Researcher: The target is (4S)-4-hydroxy-5-phosphonooxypentane-2,3-dione isomerase from Pseudomonadota. The site spans a helical stretch and neighbouring strands, and the binder is a nanobody.

Target sequence: MPNLVLVVNVTVNPEHTEALKPAMLENAANSVKEDGCLQFDVIQSQDDENTFLFYEVYIDADALASHRETPHFLKYWNMMQELGDGVKRTAQLHDLIS

Starting nanobody: EVQLVESGGGVVQPGGSLRLSCAASGFTISDHPMSWVRQAPGKGPEWVSSIMPRKGTTLYADSVKGRFTISRDNSKNTLYLQMNSLRPEDTALYYCAKEDTLTGNREYSSQGTLVTVSS

The predicted pose of the binder on its target:
Amino acid sequence: MPNLVLVVNVTVNPEHTEALKPAMLENAANSVKEDGCLQFDVIQSQDDENTFLFYEVYIDADALASHRETPHFLKYWNMMQELGDGVKRTAQLHDLIS
Amino acid sequence: EVQLVESGGGVVQPGGSLRLSCAASGFTISDHPMSWVRQAPGKGPEWVSSIMPRKGTTLYADSVKGRFTISRDNSKNTLYLQMNSLRPEDTALYYCAKEDTLTGNREYSSQGTLVTVSS
Repeated sequence: MPNLVLVVNVTVNPEHTEALKPAMLENAANSVKEDGCLQFDVIQSQDDENTFLFYEVYIDADALASHRETPHFLKYWNMMQELGDGVKRTAQLHDLIS
Repeated sequence: EVQLVESGGGVVQPGGSLRLSCAASGFTISDHPMSWVRQAPGKGPEWVSSIMPRKGTTLYADSVKGRFTISRDNSKNTLYLQMNSLRPEDTALYYCAKEDTLTGNREYSSQGTLVTVSS
């Protein structure tokens, strides 16, 4: 059974980027401490500093679900909800085949 | 065929209480993040509260912490918002929303029920 990869694209209104960036990094740093999270990279676009990509690897779907119950994820979720339309997201699931 | 139908709005004096309900059909409410959102006259939407799938962890905006309680009844597939100690600044159109579990983006919203807090 392959590991699960979640690719998230995040576009942040420019006035919010500096405030949200530390929250992205805090979530990533704590997520890699989870037994089921193998990788969590926060990637910022060279062409647009307000655009980010998260590359997340989990051992399975249960690990991803458990990640979304953690205090660090929920803190980040709360910030995203407060920003509303000030942050936009897309996400896609993949199998890791390497 | 996802439907969200809210009720419970009305006029109340400051310090009063109201309970909002949001009946869901076309999906299982406990499988998705569910939220209450409000929109005051002349303002954009303001997130109020969420209940997360599975465990049902609850989250609140700072402006309502300690006064509002989100809950759900899975057997009735219904979301609730208990609003206590209401203030004039809580006056808004309140609606419930179903979020996408993966992105957290709002997928569907109810039409809204008006809550007016005035003396």

Modeller: All structures and binding outcomes here come from a structure prediction model, not from measurement. Numbering is sequential along each chain, not by an antibody scheme.

Researcher: The first trial makes E99D and R106Y in CDR3, the nanobody's third binding loop. How does it rank against the start?

Modeller: Below it in predicted binding, so the start remains the incumbent, our best so far. Binder Glu99 and Arg106 only graze the target; Asp99 brushes target Arg68, and Tyr106 finds no lasting partner. The pose shifts, costing binder Trp47 its packing on target Asn78 and Glu82.

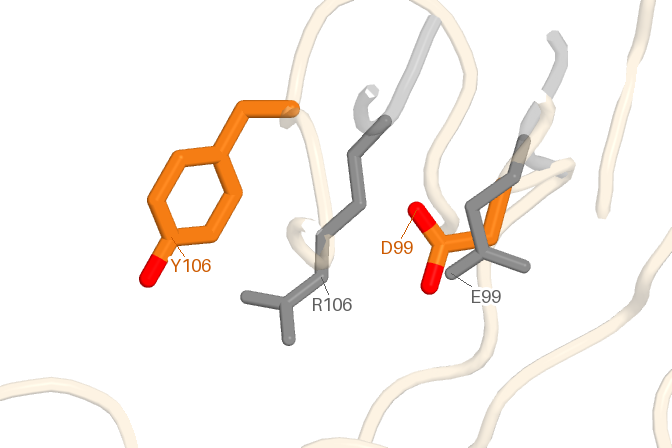
E99D and R106Y, old binder overlaid on the new pose, with old side chains gray and new ones orange; target residues, blue in close-ups, are too distant to appear. Only one of the repeated predictions is pictured each time, with dashes for its possible hydrogen bonds; the discussion ignores those that don't recur across predictions.

Researcher: Do M52I in CDR2 and L102V in CDR3 leave binding intact?

Modeller: Yes, predicted binding is essentially untouched, and the incumbent stays. Binder position 52 keeps target Leu74 but loses Trp77, while 102 keeps target Leu93 and Arg68 but loses Leu6. A new salt bridge from binder Arg54 to target Asp62 may compensate.

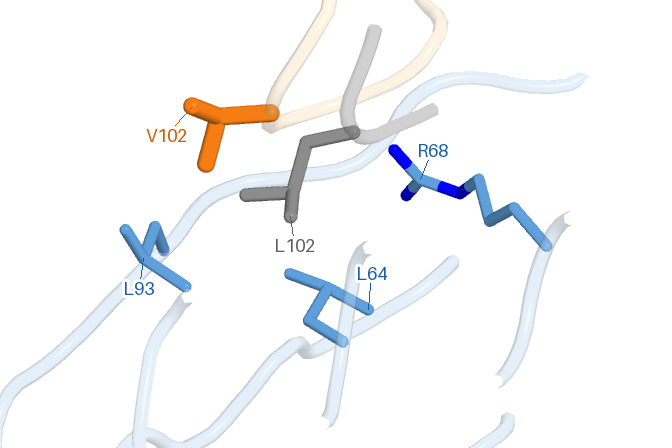
L102V, old binder overlaid on the new pose, with target Leu64, Arg68 and Leu93.

Researcher: Does R54A with L102I favour binding or disfavour it?

Modeller: Neither, the prediction suggests, so they are not kept. Binder Arg54 only skims target Ala65 and Glu69, leaving alanine little to lose. Ile102, still hydrophobic, retains the packing on target Leu93 and the backbone hydrogen bond to Arg68.

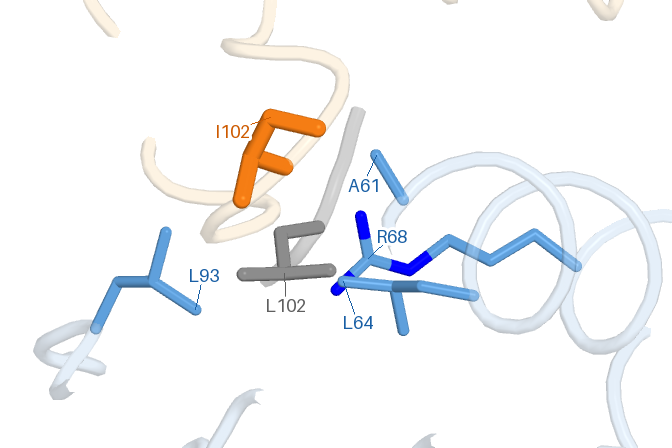
L102I, old binder overlaid on the new pose, with target Ala61, Leu64, Arg68 and Leu93.

Researcher: Where does T101L, in CDR3, rank?

Modeller: Level with the incumbent in predicted binding, and it is not adopted. Both residues hydrogen-bond to target Arg68 through their backbone, which needs no particular side chain.

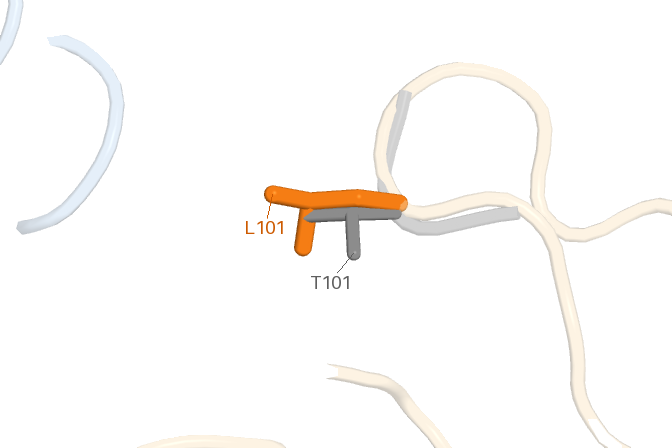
T101L, with no target residue near enough to draw.

Researcher: Does binding survive R54Y with G104N?

Modeller: It is predicted to suffer. Binder Tyr54 stays peripheral, while Asn104 rests against target Arg89, which glycine only grazed. Binder Leu102 and Thr103 lose their backbone hydrogen bonds to target Arg68 and Arg89. The loop may need glycine's flexibility, though that change is not isolated.

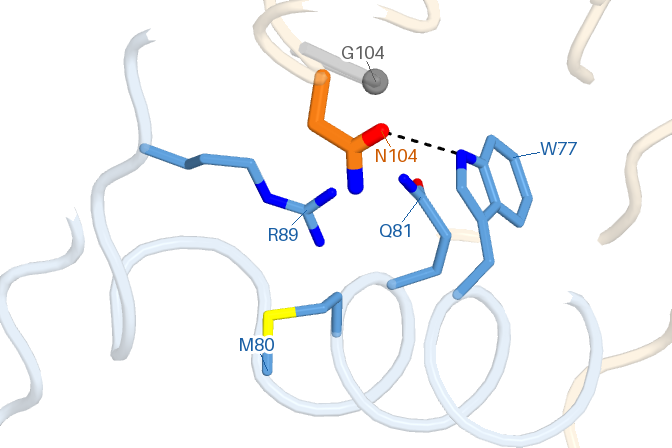
G104N with target Trp77, Met80, Gln81 and Arg89.

Researcher: Do E99L, L102D and N105E together favour binding?

Modeller: They strongly disfavour it in the prediction. In the incumbent, binder Leu102 lies against target Leu6 and Leu93, and binder Asn105 hydrogen-bonds to target Arg89. The variant cannot be placed reliably, so contacts cannot identify the cause.

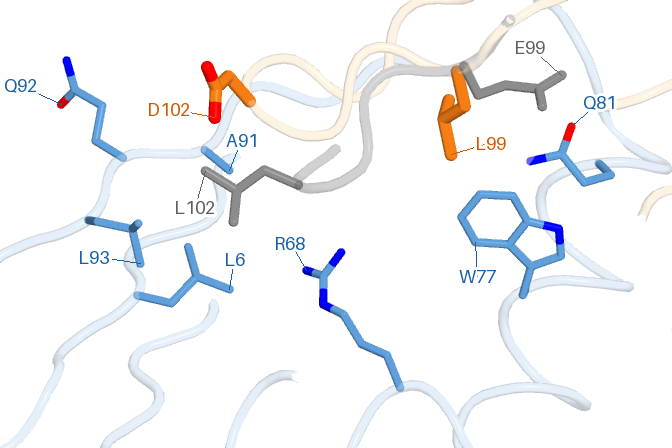
L102D and E99L laid onto the earlier pose, with target residues including Leu6, Arg68, Trp77 and Leu93.

Researcher: How does S50R with T57D, on either side of the CDR2 tip, rank?

Modeller: Below the incumbent, as modelled. Binder Arg50 reaches target Trp77 and Gln81, where serine made little contact, but Asp57 gives up threonine's packing on target Leu74. A carboxylate may suit that hydrophobic neighbour poorly. Binder Pro33 and Met52 also come off target Trp77.

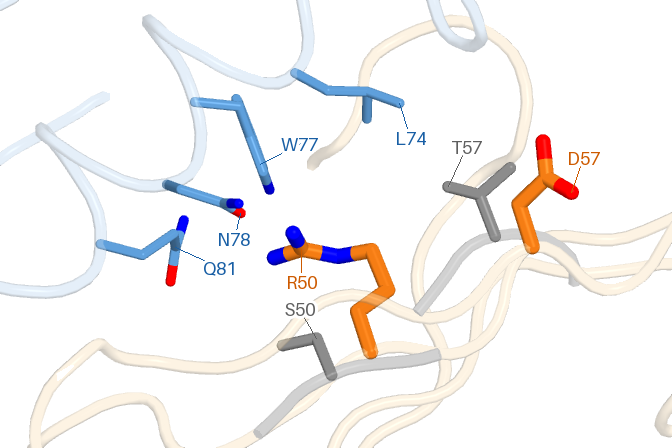
S50R and T57D with target Leu74, Trp77, Asn78 and Gln81.

Researcher: Do R54E and G104I leave binding intact?

Modeller: No, they impair predicted binding. The charge reversal puts binder Glu54 near the similarly negative target Asp62, and Ile104 has no stable contact. The pose shifts, and binder Thr101 and Leu102 lose their backbone bonds to target Arg68. Repulsion or a stiffer loop could be responsible.

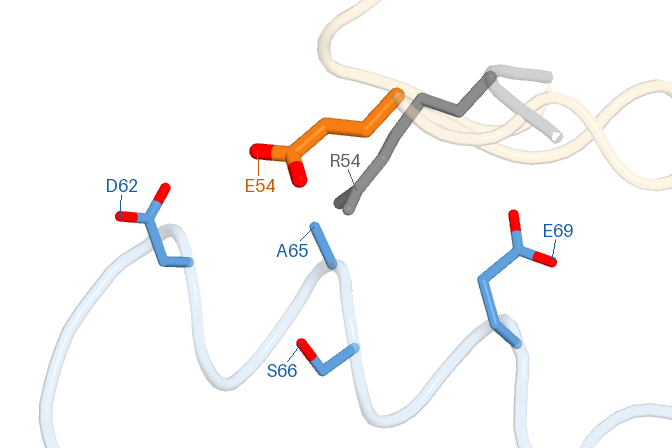
R54E with target Asp62, Ala65, Ser66 and Glu69.

Researcher: Does L59T, at the far end of CDR2, favour binding or disfavour it?

Modeller: It favours predicted binding and becomes the incumbent. Leucine lay against target Leu74 and Trp77; the smaller, polar threonine touches and hydrogen-bonds to target Asn78. Binder Ser50 also gains a hydrogen bond to target Trp77, and binder Arg106 one to target Gln81's backbone, so the benefit may be partly indirect.

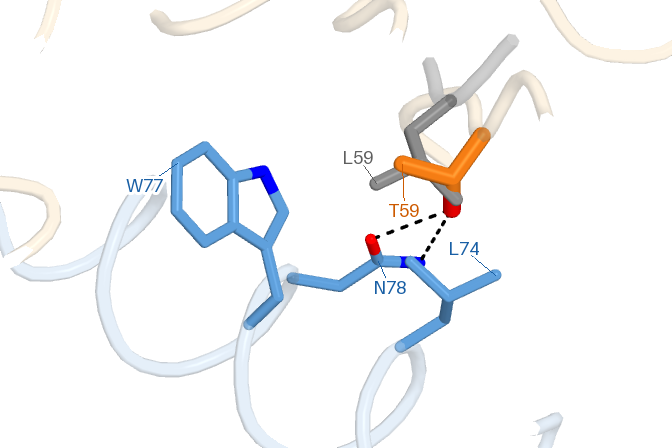
L59T with target Leu74, Trp77 and Asn78.

Researcher: How does P33A, in CDR1, with N105D rank against this incumbent?

Modeller: Lower in predicted binding. Binder Asp105 trades asparagine's hydrogen bonds with target Arg89 for a salt bridge. However, target Trp77 loses both the packing from binder Pro33 and the hydrogen bond from Ser50, which may outweigh the new charge pair.

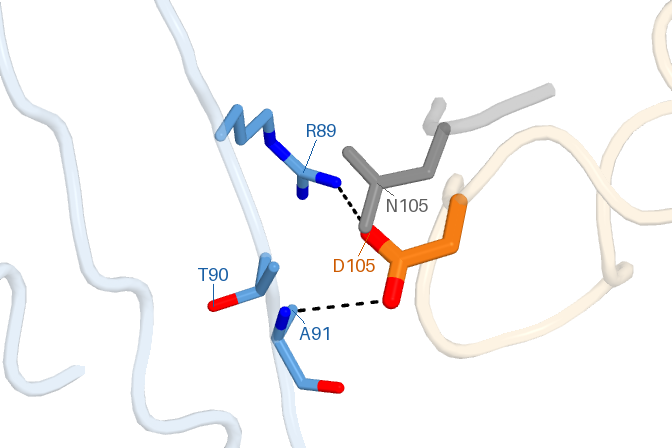
N105D, old binder overlaid on the new pose, with target Arg89, Thr90 and Ala91.

Researcher: Is binding intact after L102I, T103S and N105Q?

Modeller: No, it is predicted to weaken. Binder Ile102 adds contact with target Ala91, but Ser103, lacking threonine's methyl group, stops packing against target Arg89 and Ala91. Binder Gln105 keeps only the bond to target Arg89's backbone. Together they seem to loosen the hold on this strand.

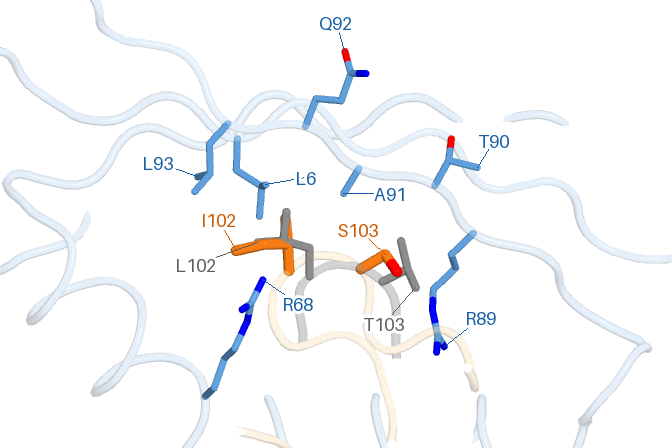
L102I and T103S with target Leu6, Arg68 and Arg89 through Leu93.

Researcher: Does K55R, in CDR2, help binding or hinder it?

Modeller: Neither, by the prediction, so lysine stays. Both positive side chains lie against target Glu69, and arginine's added salt bridge brings no clear benefit.

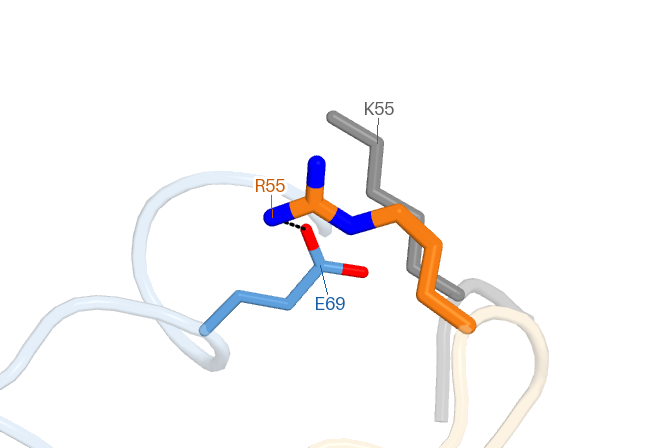
K55R beside target Glu69.

Researcher: Where does L102M rank?

Modeller: Below the incumbent in predicted binding. Methionine touches target Leu6 and Arg68 as well as Leu93, but loses the backbone hydrogen bond to Arg68. That bond may matter more than extra packing.

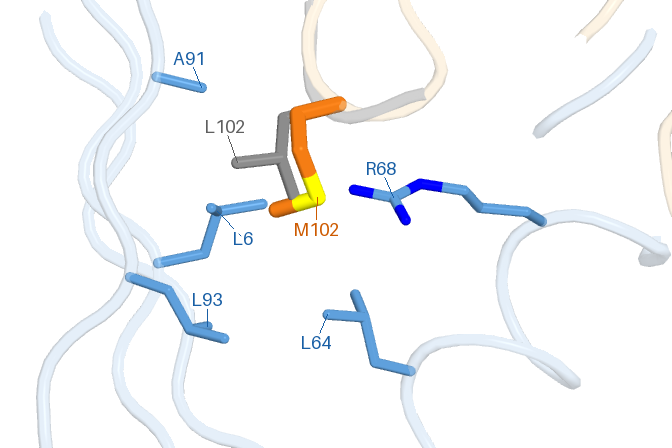
L102M with target Leu6, Leu64, Arg68, Ala91 and Leu93.

Researcher: Do S35G, P53V and T103R leave binding intact?

Modeller: No, predicted binding falls sharply. Binder Gly35 makes no lasting contact, and Val53 gains target Ala65 and Glu69. Binder Arg103 merely brushes target Ala91, where threonine fitted along Arg89 to Ala91, and CDR3's backbone bonds to target Arg68 disappear. A long, charged side chain may fit badly here, though three changes share the result.

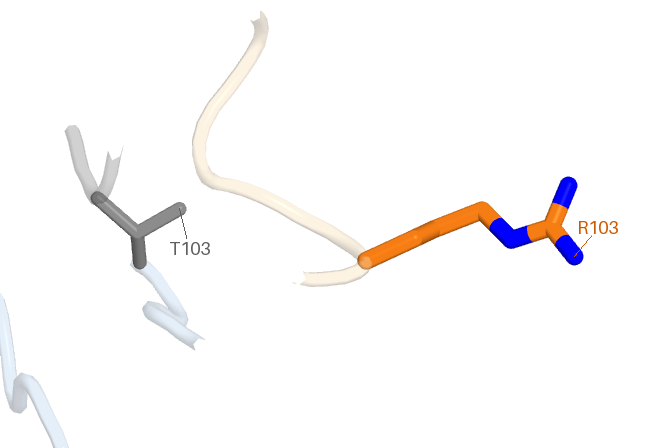
T103R, old binder overlaid on the new pose, with no target residue near enough to draw.

Researcher: Do K55R, T101L and L102D together favour binding or disfavour it?

Modeller: They favour it in the prediction, and all three are carried forward. Binder Asp102 exchanges packing on target Leu93 for a salt bridge with Arg68 and a backbone-to-backbone bond with Gln92. Binder Leu101 now nestles against target Arg68, Phe73 and Trp77, while binder Arg55 adds hydrogen bonds to target Glu69. K55R and T101L were each neutral earlier, and L102D belonged to a much poorer variant, so their value probably depends on context.

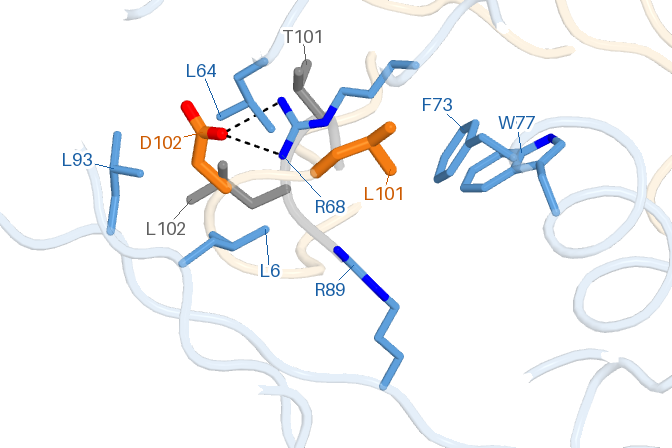
L102D and T101L with target residues including Arg68, Phe73, Trp77 and Leu93.

Researcher: How does T57S rank against that design?

Modeller: Level in predicted binding, so the incumbent stands. Binder Thr57 now hydrogen-bonds to target Glu69 and touches Leu74, whereas serine only grazes Leu74. The contacts do not explain why that loss costs so little.

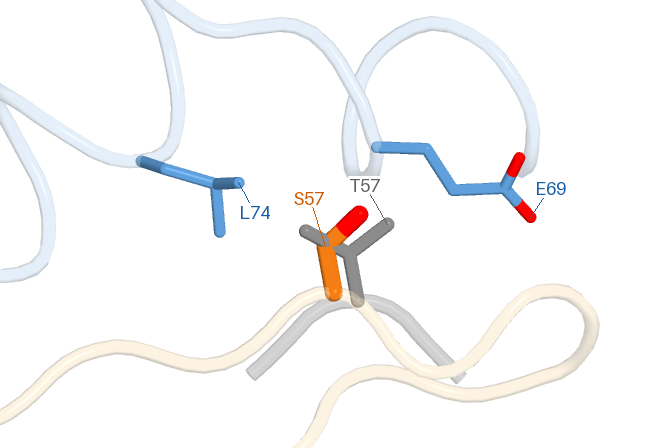
T57S with target Glu69 and Leu74.

Researcher: Do T57H and T59L leave binding intact?

Modeller: Yes, and they improve predicted binding, making a new incumbent. Binder His57 lies against target Glu69 and Leu74 without threonine's hydrogen bonds. The restored Leu59 touches target Asn78 but drops the hydrogen bond to it. Histidine's broad ring, or a new salt bridge from binder Arg54 to target Glu69, may help; neither change can take sole credit.

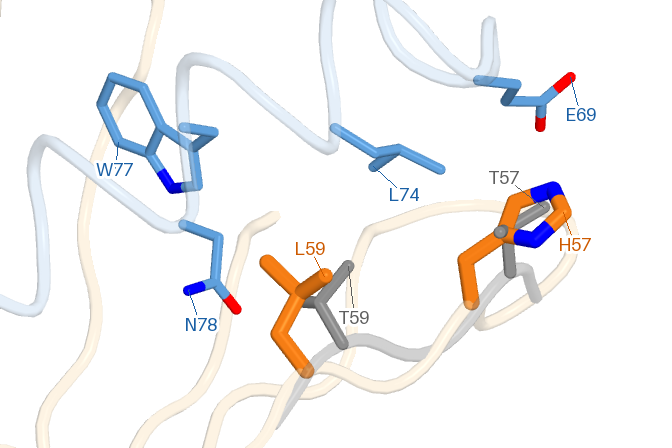
T57H and T59L with target Glu69, Leu74, Trp77 and Asn78.

Researcher: Does R55L with E99R favour binding?

Modeller: It heavily disfavours predicted binding. Binder Leu55 still touches target Glu69 but loses the salt bridge and backbone bond. Binder Arg99 gives up glutamate's packing on target Trp77, and binder Asp102 loses its backbone pairing with target Gln92. Both loops appear disturbed.

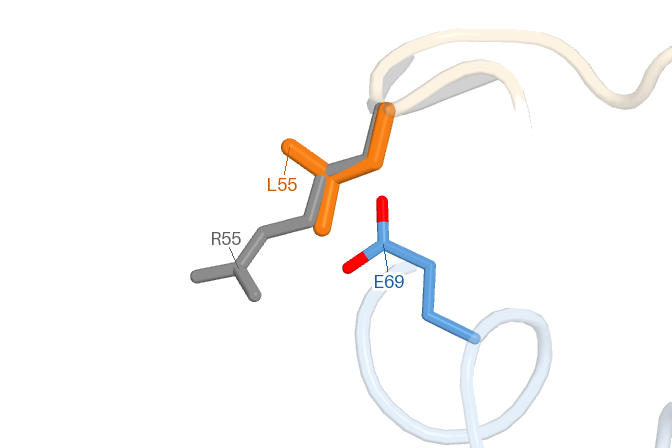
R55L beside target Glu69.

Researcher: How does the variant with R54T, L59E and R106Y rank?

Modeller: Far below the incumbent in predicted binding. Binder Thr54 loses arginine's salt bridges to target Asp62 and Glu69. In a shifted pose, binder Glu59 sits by target Glu69 instead of Asn78, bringing like charges together. Binder Tyr106 gains packing on target Trp77, apparently too little to compensate.

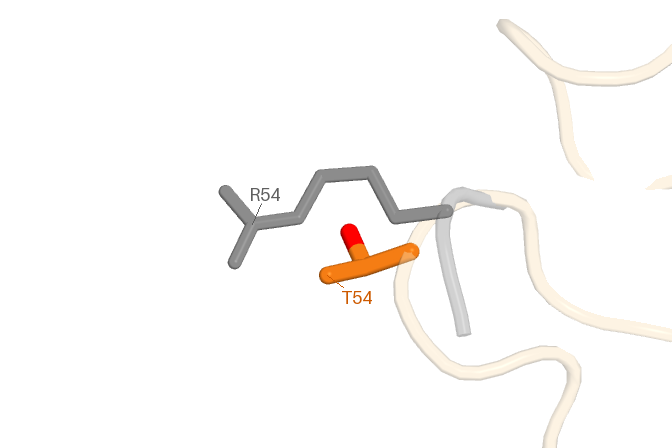
R54T, old binder overlaid on the new pose, with no target residue near enough to draw.

Researcher: Which design is best overall?

Modeller: The one carrying K55R, T57H, T101L and L102D, with position 59 back to leucine. It is predicted to bind far better than the start, with a confidently modelled interface.

Final nanobody: EVQLVESGGGVVQPGGSLRLSCAASGFTISDHPMSWVRQAPGKGPEWVSSIMPRRGHTLYADSVKGRFTISRDNSKNTLYLQMNSLRPEDTALYYCAKEDLDTGNREYSSQGTLVTVSS

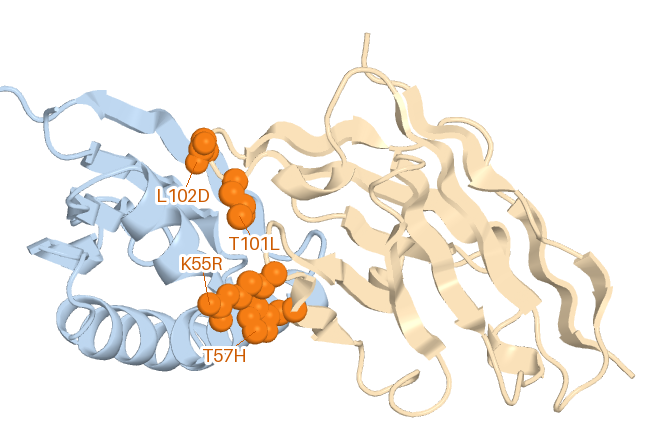
The final complex, target pale blue and binder pale orange, with side chains that differ from the start as orange spheres.

Researcher: What does this target want from a binder?

Modeller: The predictions favour positive side chains at binder 54 and 55, facing target Asp62 and Glu69. They also favour broad packing surfaces along the helical stretch: binder Trp47, Met52, His57 and Leu59 together cover target Leu74, Trp77, Asn78, Gln81 and Glu82. The choice between threonine and leucine at 59 seems to depend on its neighbours.

In CDR3, they favour hydrophobic Leu101 against target Trp77 combined with acidic Asp102 against target Arg68. Compact Thr103 follows, and the loop's backbone pairs with target Ala91 and Gln92.

They disfavour methionine at binder 102 in the setting tried. Less certainly, because these changes came in groups, they argue against acids at binder 54, 57 or 59, removing the charge at 55, arginine at 103, and replacing Glu99, Gly104 or Asn105.